# Nanobody design against a bacterial Xcc1710-like domain-containing protein

Target: MKFAEDNNKDQYQITAYDDDSVHVNDKAFNKGFIVMPKHFIHDWQPQHYADLHVTDLDILFNLKPSVILLGTGAKQIFPPKEIYLAFVKSGIGFEIMDTQAACRTFNILMSEDRNVAAAMFIS

Starting nanobody, numbered sequentially: QVQLQESGGGLVQAGGSLRLSCAASGSIVSRANATWYRQAPGKQREWVATMLRFVGTFYASSVEGRFTLSRDNAKNTVYLQMNSLKPEDTAVYYCNLIRRGRQYWGQGTQVTVSS

Backbone model:
Amino acid sequence: MKFAEDNNKDQYQITAYDDDSVHVNDKAFNKGFIVMPKHFIHDWQPQHYADLHVTDLDILFNLKPSVILLGTGAKQIFPPKEIYLAFVKSGIGFEIMDTQAACRTFNILMSEDRNVAAAMFIS
Amino acid sequence: QVQLQESGGGLVQAGGSLRLSCAASGSIVSRANATWYRQAPGKQREWVATMLRFVGTFYASSVEGRFTLSRDNAKNTVYLQMNSLKPEDTAVYYCNLIRRGRQYWGQGTQVTVSS
Repeated sequence: MKFAEDNNKDQYQITAYDDDSVHVNDKAFNKGFIVMPKHFIHDWQPQHYADLHVTDLDILFNLKPSVILLGTGAKQIFPPKEIYLAFVKSGIGFEIMDTQAACRTFNILMSEDRNVAAAMFIS
Repeated sequence: QVQLQESGGGLVQAGGSLRLSCAASGSIVSRANATWYRQAPGKQREWVATMLRFVGTFYASSVEGRFTLSRDNAKNTVYLQMNSLKPEDTAVYYCNLIRRGRQYWGQGTQVTVSS
């Protein structure tokens, strides 16, 4: 698992998005990733939303964000019950939305200095 | 800015019932996910129940069958009906609403269950 570091207090930003990719700091990504203001995990184990398992969430919970956005691709897709239970048991607030909505929400929360994590899937 | 105000806590004997209310100052309850947490002295905050918009309501195993989470959109209020209360349910109960990534918390309401 690789993290991109930002030593000048610059933050990761979602700079563009469409149905095929999300750009983080002007680089395109089309597989599952996690982004926070100061952390970016671009090699997250689940590459697609359908691959998400409960154990994949541990890295997200261990980053201790104040809120989690789950971007499910082009449409909002509710996950299996065990995924919901893992989120609620974590005690961390979360919302499930399509990925473009998650991108917009992430940027708004970033502008308010929130410690938001976005777990994004493109497909 | 949405504000939450919890009420309905108090002292009750084991086996009794209480209904907690979480009233929002803005028109948010119909569009938010709602969660109740509780925290006993010296312990970590514990999840109690969650209502997920468009999905359903989920309960911790320790309260399932005894607690019921509901909402009244006209009154902008979320309720936690607590029946068959046990001394182990003694805690401060907190309401949490989440919409569009923003979280809103109440100040907490004390529930004390005596044996």

Every structure and outcome here reflects a computer prediction, not a laboratory measurement.

## Variant 1

Problem: Binder N33 grazes target F94 and E95, while I98 packs against target G93 and E95. Is predicted binding preserved in N33P/I98W?

Solution: No, it's reduced. No reliable pose emerges; proline may strain CDR1, or tryptophan may crowd the target's backbone.

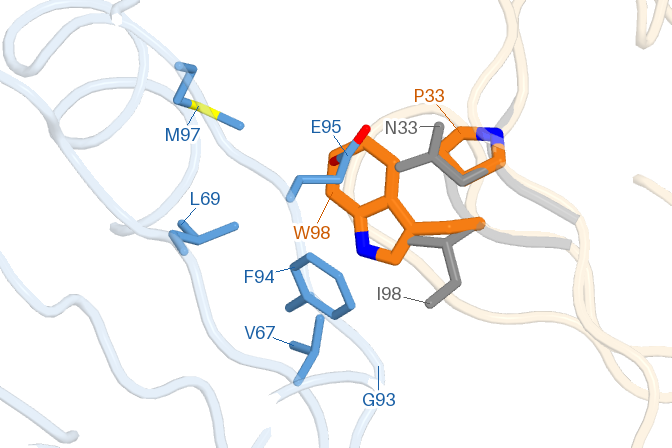
N33P/I98W, overlaid on the parent pose near target G93, F94 and E95, with old side chains gray, new ones orange and target residues blue. In every panel, a dashed line is a polar contact in that particular model; a bond that most other predictions lack is treated as absent in the text.

## Variant 2

Problem: Binder T50 contacts target V88, while R53 and R99 brush target F78 and E95, respectively. Does T50E/R53L/R99N reduce predicted affinity?

Solution: Yes, sharply. The pose is uncertain, but a charge against hydrophobic V88 is a plausible cost.

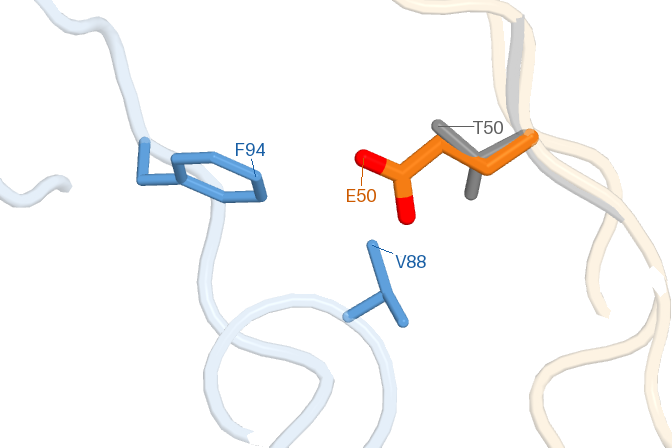
T50E, overlaid on the parent pose near target V88 and F94.

## Variant 3

Problem: Binder N33 grazes target F94 and E95, L52 contacts target Y84 and F94, F54 meets target F78, and G101's backbone hydrogen-bonds to target E95. Characterise the predicted effect of N33Y/L52I/F54H/G101P.

Solution: Unfavourable: binding suffers. No dependable pose forms. Proline lacks a backbone NH, so it may forfeit the E95 bond.

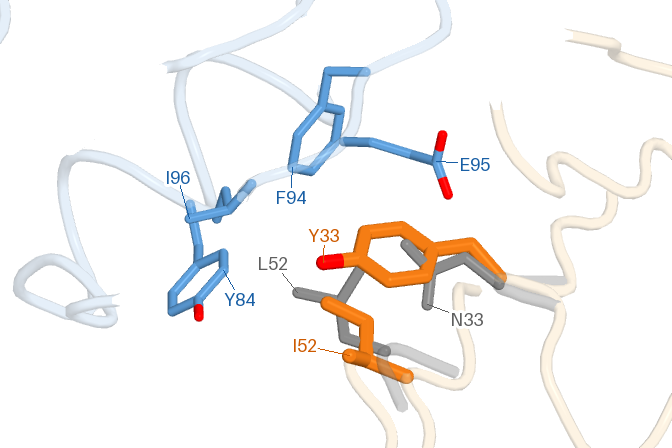
N33Y/L52I, overlaid on the parent pose near target Y84, F94 and E95.

## Variant 4

Problem: Binder R53 brushes target F78, I98 contacts target G93 and E95, and R102 salt-bridges target E112. Is predicted binding preserved in R53Y/I98V/R102E?

Solution: No, it falls. Placement is uncertain, though glutamate at 102 might repel E112.

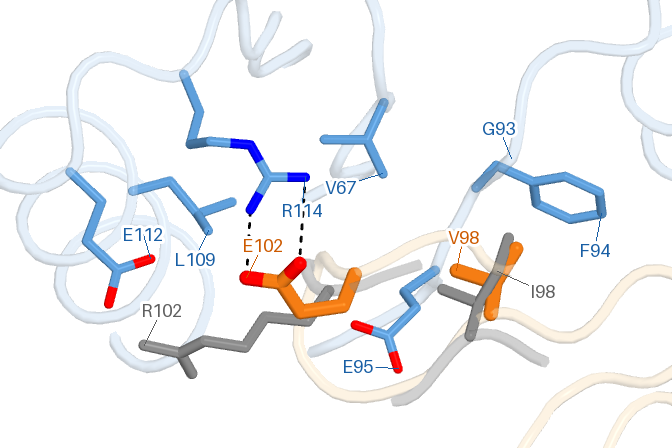
I98V/R102E near target G93, E95 and E112.

## Variant 5

Problem: Binder N33 grazes target F94 and E95. Binder V55 contacts target F78 and Y84, F58 target K81, and I98 target G93 and E95. Does N33S/V55K/F58V/I98T reduce predicted affinity?

Solution: Yes, greatly. The model cannot settle on a pose, perhaps because hydrophobic side chains shrink or turn polar.

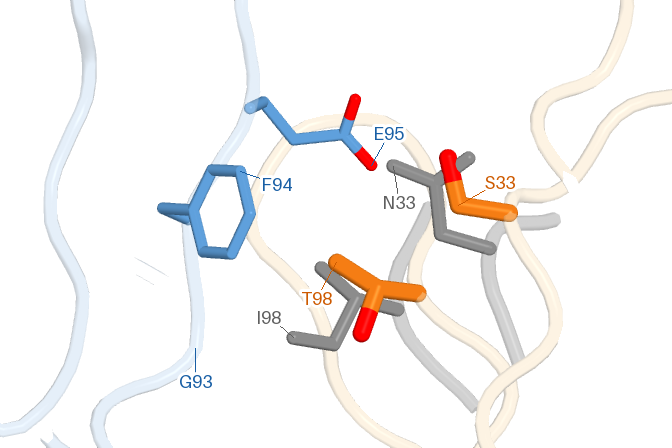
N33S/I98T near target G93, F94 and E95.

## Variant 6

Problem: Binder T50 contacts target V88, L52 meets target Y84 and F94, and G101's backbone bonds to target E95. Characterise the predicted effect of T50V/L52R/G101L.

Solution: Favourable: binding improves, and this becomes the parent sequence. V50 keeps V88, and R52 lies against F78 and Y84. L101 packs against target V67, L69 and E95, with a backbone hydrogen bond to target R114. Binder Y37 gains a bond to V88's backbone, while I98 and R100 lose contacts. Added hydrophobic burial may help, though no swap is tested alone.

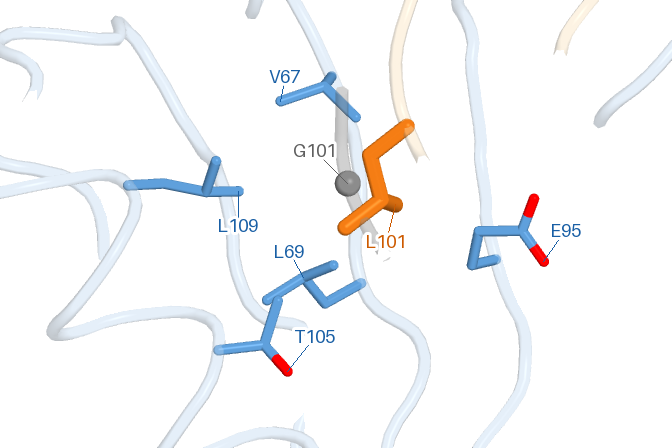
G101L near target V67, L69 and E95.

## Variant 7

Problem: Binder V50 contacts target V88, V55 meets target F78, and R102 salt-bridges target E112 near like-charged R114. Is predicted binding preserved in V50I/V55F/R102K?

Solution: No, it drops steeply. No trustworthy pose remains; the larger residues at 50 and 55 may not fit.

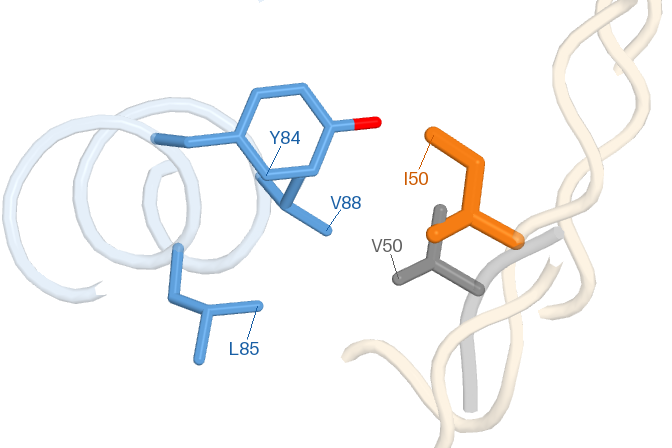
V50I near target Y84, L85 and V88.

## Variant 8

Problem: Binder V50 touches target V88, and F58 rests on target K81, Y84 and L85. Does V50F/F58P reduce predicted affinity?

Solution: Yes, severely. The pose is unresolved. Phenylalanine may crowd the target helix, while proline removes a broad packing surface.

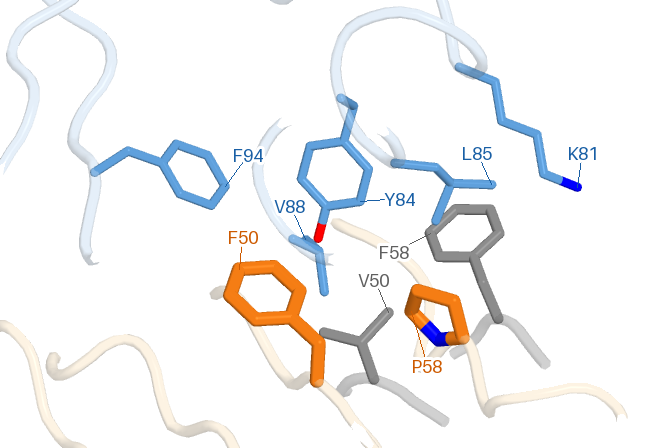
V50F/F58P near target K81, Y84, L85 and V88.

## Variant 9

Problem: Binder N33 has no stable contact, while F58 rests on target K81, Y84 and L85. Characterise the predicted effect of N33Q/F58Y.

Solution: Strongly favourable, giving a new parent sequence. Q33 hydrogen-bonds to Y84 and packs against it and target F94, while Y58 keeps the same partners. Binder V55 regains Y84, and L101 loses target L69. Glutamine's longer reach is the likelier cause, though it is not isolated.

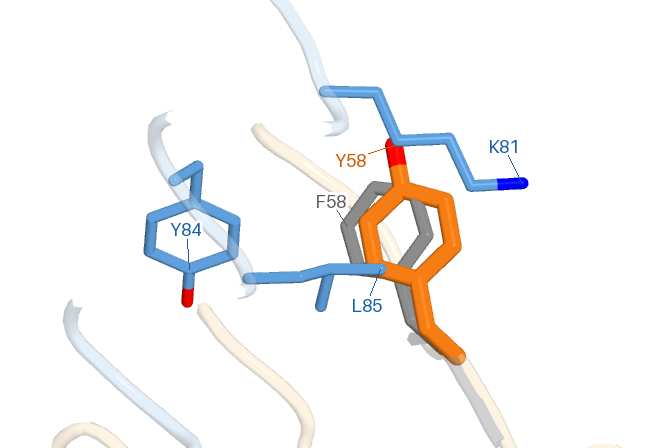
F58Y near target K81, Y84 and L85.

## Variant 10

Problem: Binder Q33 bonds to target Y84 and touches F94. Binder R52 and V55 contact target F78 and Y84, R52 salt-bridges target E95, and Q103 bonds to the target backbone at G91 and G93. Is predicted binding preserved in Q33R/R52F/V55S/Q103H?

Solution: No, it's greatly reduced. No convincing pose appears, possibly because several polar interactions are disturbed together.

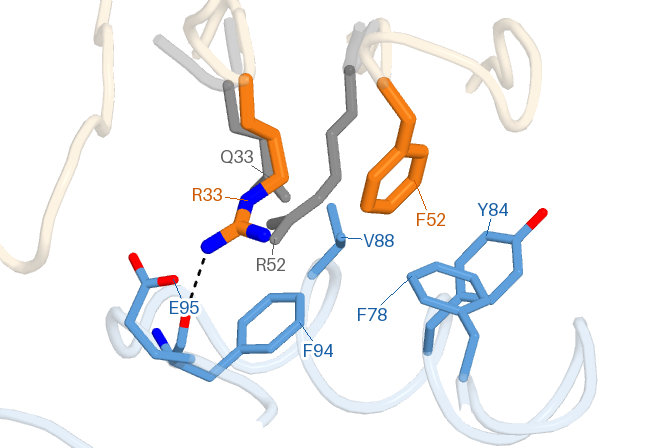
Q33R/R52F near target F78, Y84, F94 and E95.

## Variant 11

Problem: Binder V50 touches target V88, R52 and V55 contact target F78 and Y84, and R52 pairs with target E95. Does V50T/R52Y/V55S reduce predicted affinity?

Solution: Yes, substantially. T50 and Y52 keep the packing, but S55 loses steady contact, and the E95 salt bridge passes to binder R53. That substitute may not offset the loss of valine's hydrophobic cover.

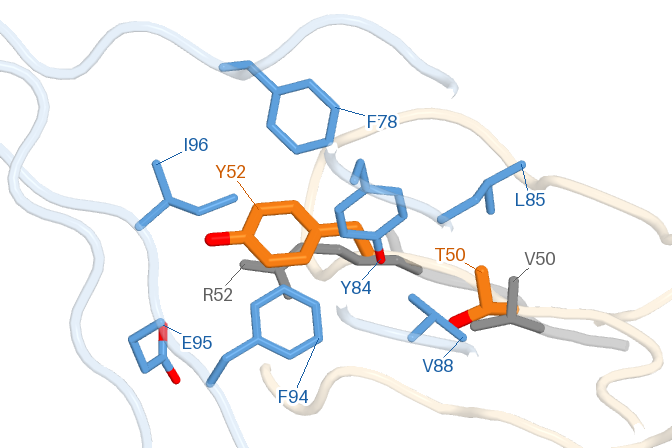
V50T/R52Y near target F78, Y84, V88 and E95.

## Variant 12

Problem: Binder Y58 rests on target K81, Y84 and L85, and I98 on target G93. Binder R100 grazes target E95, and R102 sits near target R114. Characterise the predicted effect of Y58F/I98L/R100L/R102I.

Solution: Favourable: binding improves, and this is now the parent sequence. F58 keeps its partners, L98 adds target F94, L100 has no steady contact, and I102 just brushes R114. Binder L101 regains target L69, and Q103 packs against G93. Better packing and relief of charge repulsion may both contribute.

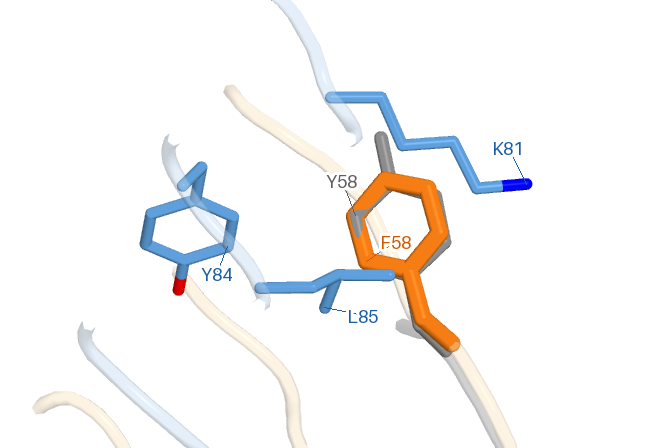
Y58F near target K81, Y84 and L85.

## Variant 13

Problem: Binder R52 contacts target F78 and Y84 and salt-bridges E95. Binder F58 rests on target K81, Y84 and L85, and L98 on target G93 and F94. Is predicted binding preserved in R52I/F58Y/L98Y?

Solution: No, it's much weaker. Y98 adds hydrogen bonds to E95 and F94's backbone, but I52 keeps only Y84, which binder Y58 and V55 both lose. Because tyrosine at 58 was tolerated earlier, the lost salt bridge or a bulkier 98 is more suspect.

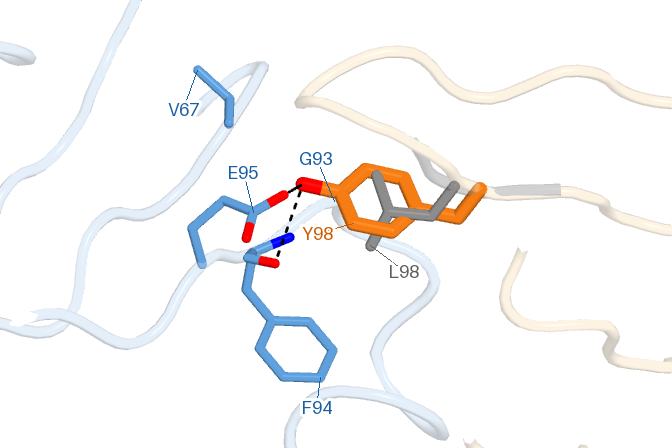
L98Y near target G93, F94 and E95.

## Variant 14

Problem: Binder V50 touches target V88, V55 meets target F78 and Y84, and F58 rests on target K81, Y84 and L85. Does V50Y/V55T/F58E reduce predicted affinity?

Solution: Yes, heavily. Y50 spreads across Y84, L85 and V88, while E58 keeps only K81, now salt-bridged, and T55 loses steady contact. Binder Y37 and W47 shed packing, and R53 takes over R52's bridge to target E95. The new charge pair seems a poor trade for hydrophobic packing.

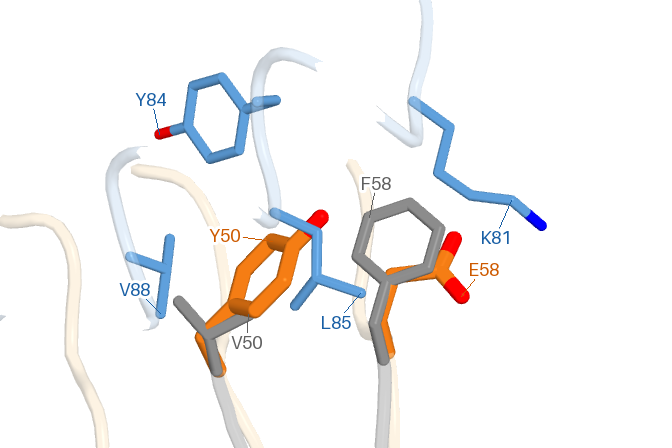
V50Y/F58E near target K81, Y84, L85 and V88.

## Variant 15

Problem: Binder R52 and V55 contact target F78 and Y84, and R52 pairs with target E95. Binder L101 packs against target V67, L69 and E95 and bonds to R114. Characterise the predicted effect of R52P/V55I/L101M.

Solution: Unfavourable: binding suffers. P52 keeps only Y84 and I55 only F78, while M101 adds target T105 but loses the R114 bond. The missing polar links probably outweigh methionine's reach.

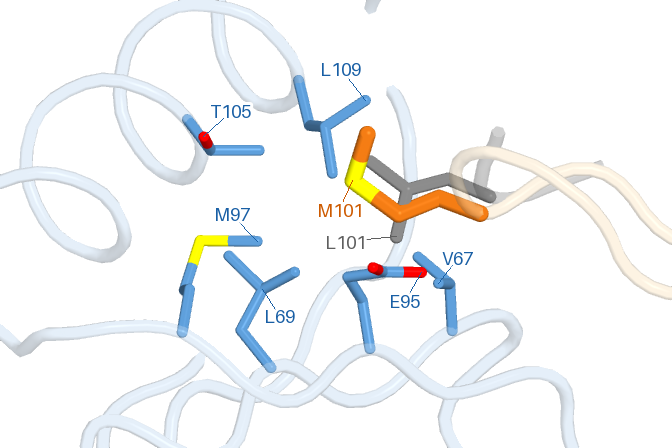
L101M near target V67, L69, E95 and T105.

## Variant 16

Problem: Binder L98 contacts target G93 and F94, L101 packs against target V67, L69 and E95 and bonds to R114, and I102 brushes R114. Is predicted binding preserved in L98V/L101I/I102F?

Solution: No, it's reduced. V98 only skims the target, I101 keeps its bond but shifts to target L109, and F102 has no steady contact. Binder L100 gains a backbone bond to E95, and Q103's bond moves from target G91 to G93. Beta-branched residues may fit here less well than leucine.

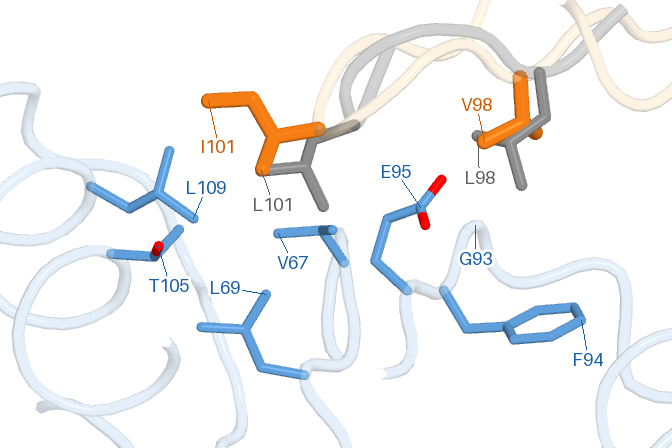
L98V/L101I near target V67, L69, G93, F94 and L109.

## What this target wants

Variant 12 is the best overall, with a confidently modelled interface and far better predicted binding than the start. It carries N33Q/T50V/L52R/I98L/R100L/G101L/R102I.

Final sequence: QVQLQESGGGLVQAGGSLRLSCAASGSIVSRAQATWYRQAPGKQREWVAVMRRFVGTFYASSVEGRFTLSRDNAKNTVYLQMNSLKPEDTAVYYCNLLRLLIQYWGQGTQVTVSS

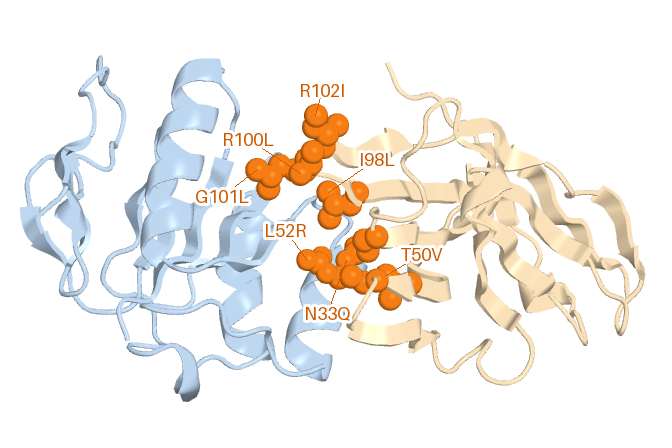
The final complex, with the target pale blue, the binder pale orange and side chains changed from the start as orange spheres.

Because swaps always came in groups, each preference is an inference. Around the target helix from K81 to K89, the predictions favor compact valines at binder 50 and 55 and an aromatic ring at 58, supported by framework Y37 and W47. They also favor long polar side chains that both pack and bond: binder Q33 at target Y84 and F94, and binder R52 linking target F78, Y84 and E95.

In CDR3, they favor leucine at 98 against target G93 and F94, and at 101 against target V67 and L69, with Q103 bonding to the backbone of target G91. An uncharged residue at 102 may avoid repelling target R114.

The predictions argue against bulk or charge at binder 50, polar residues at 55, losing the ring at 58, replacing R52, and prolines at the interface. New hydrogen bonds or salt bridges do not appear to compensate when established packing is lost.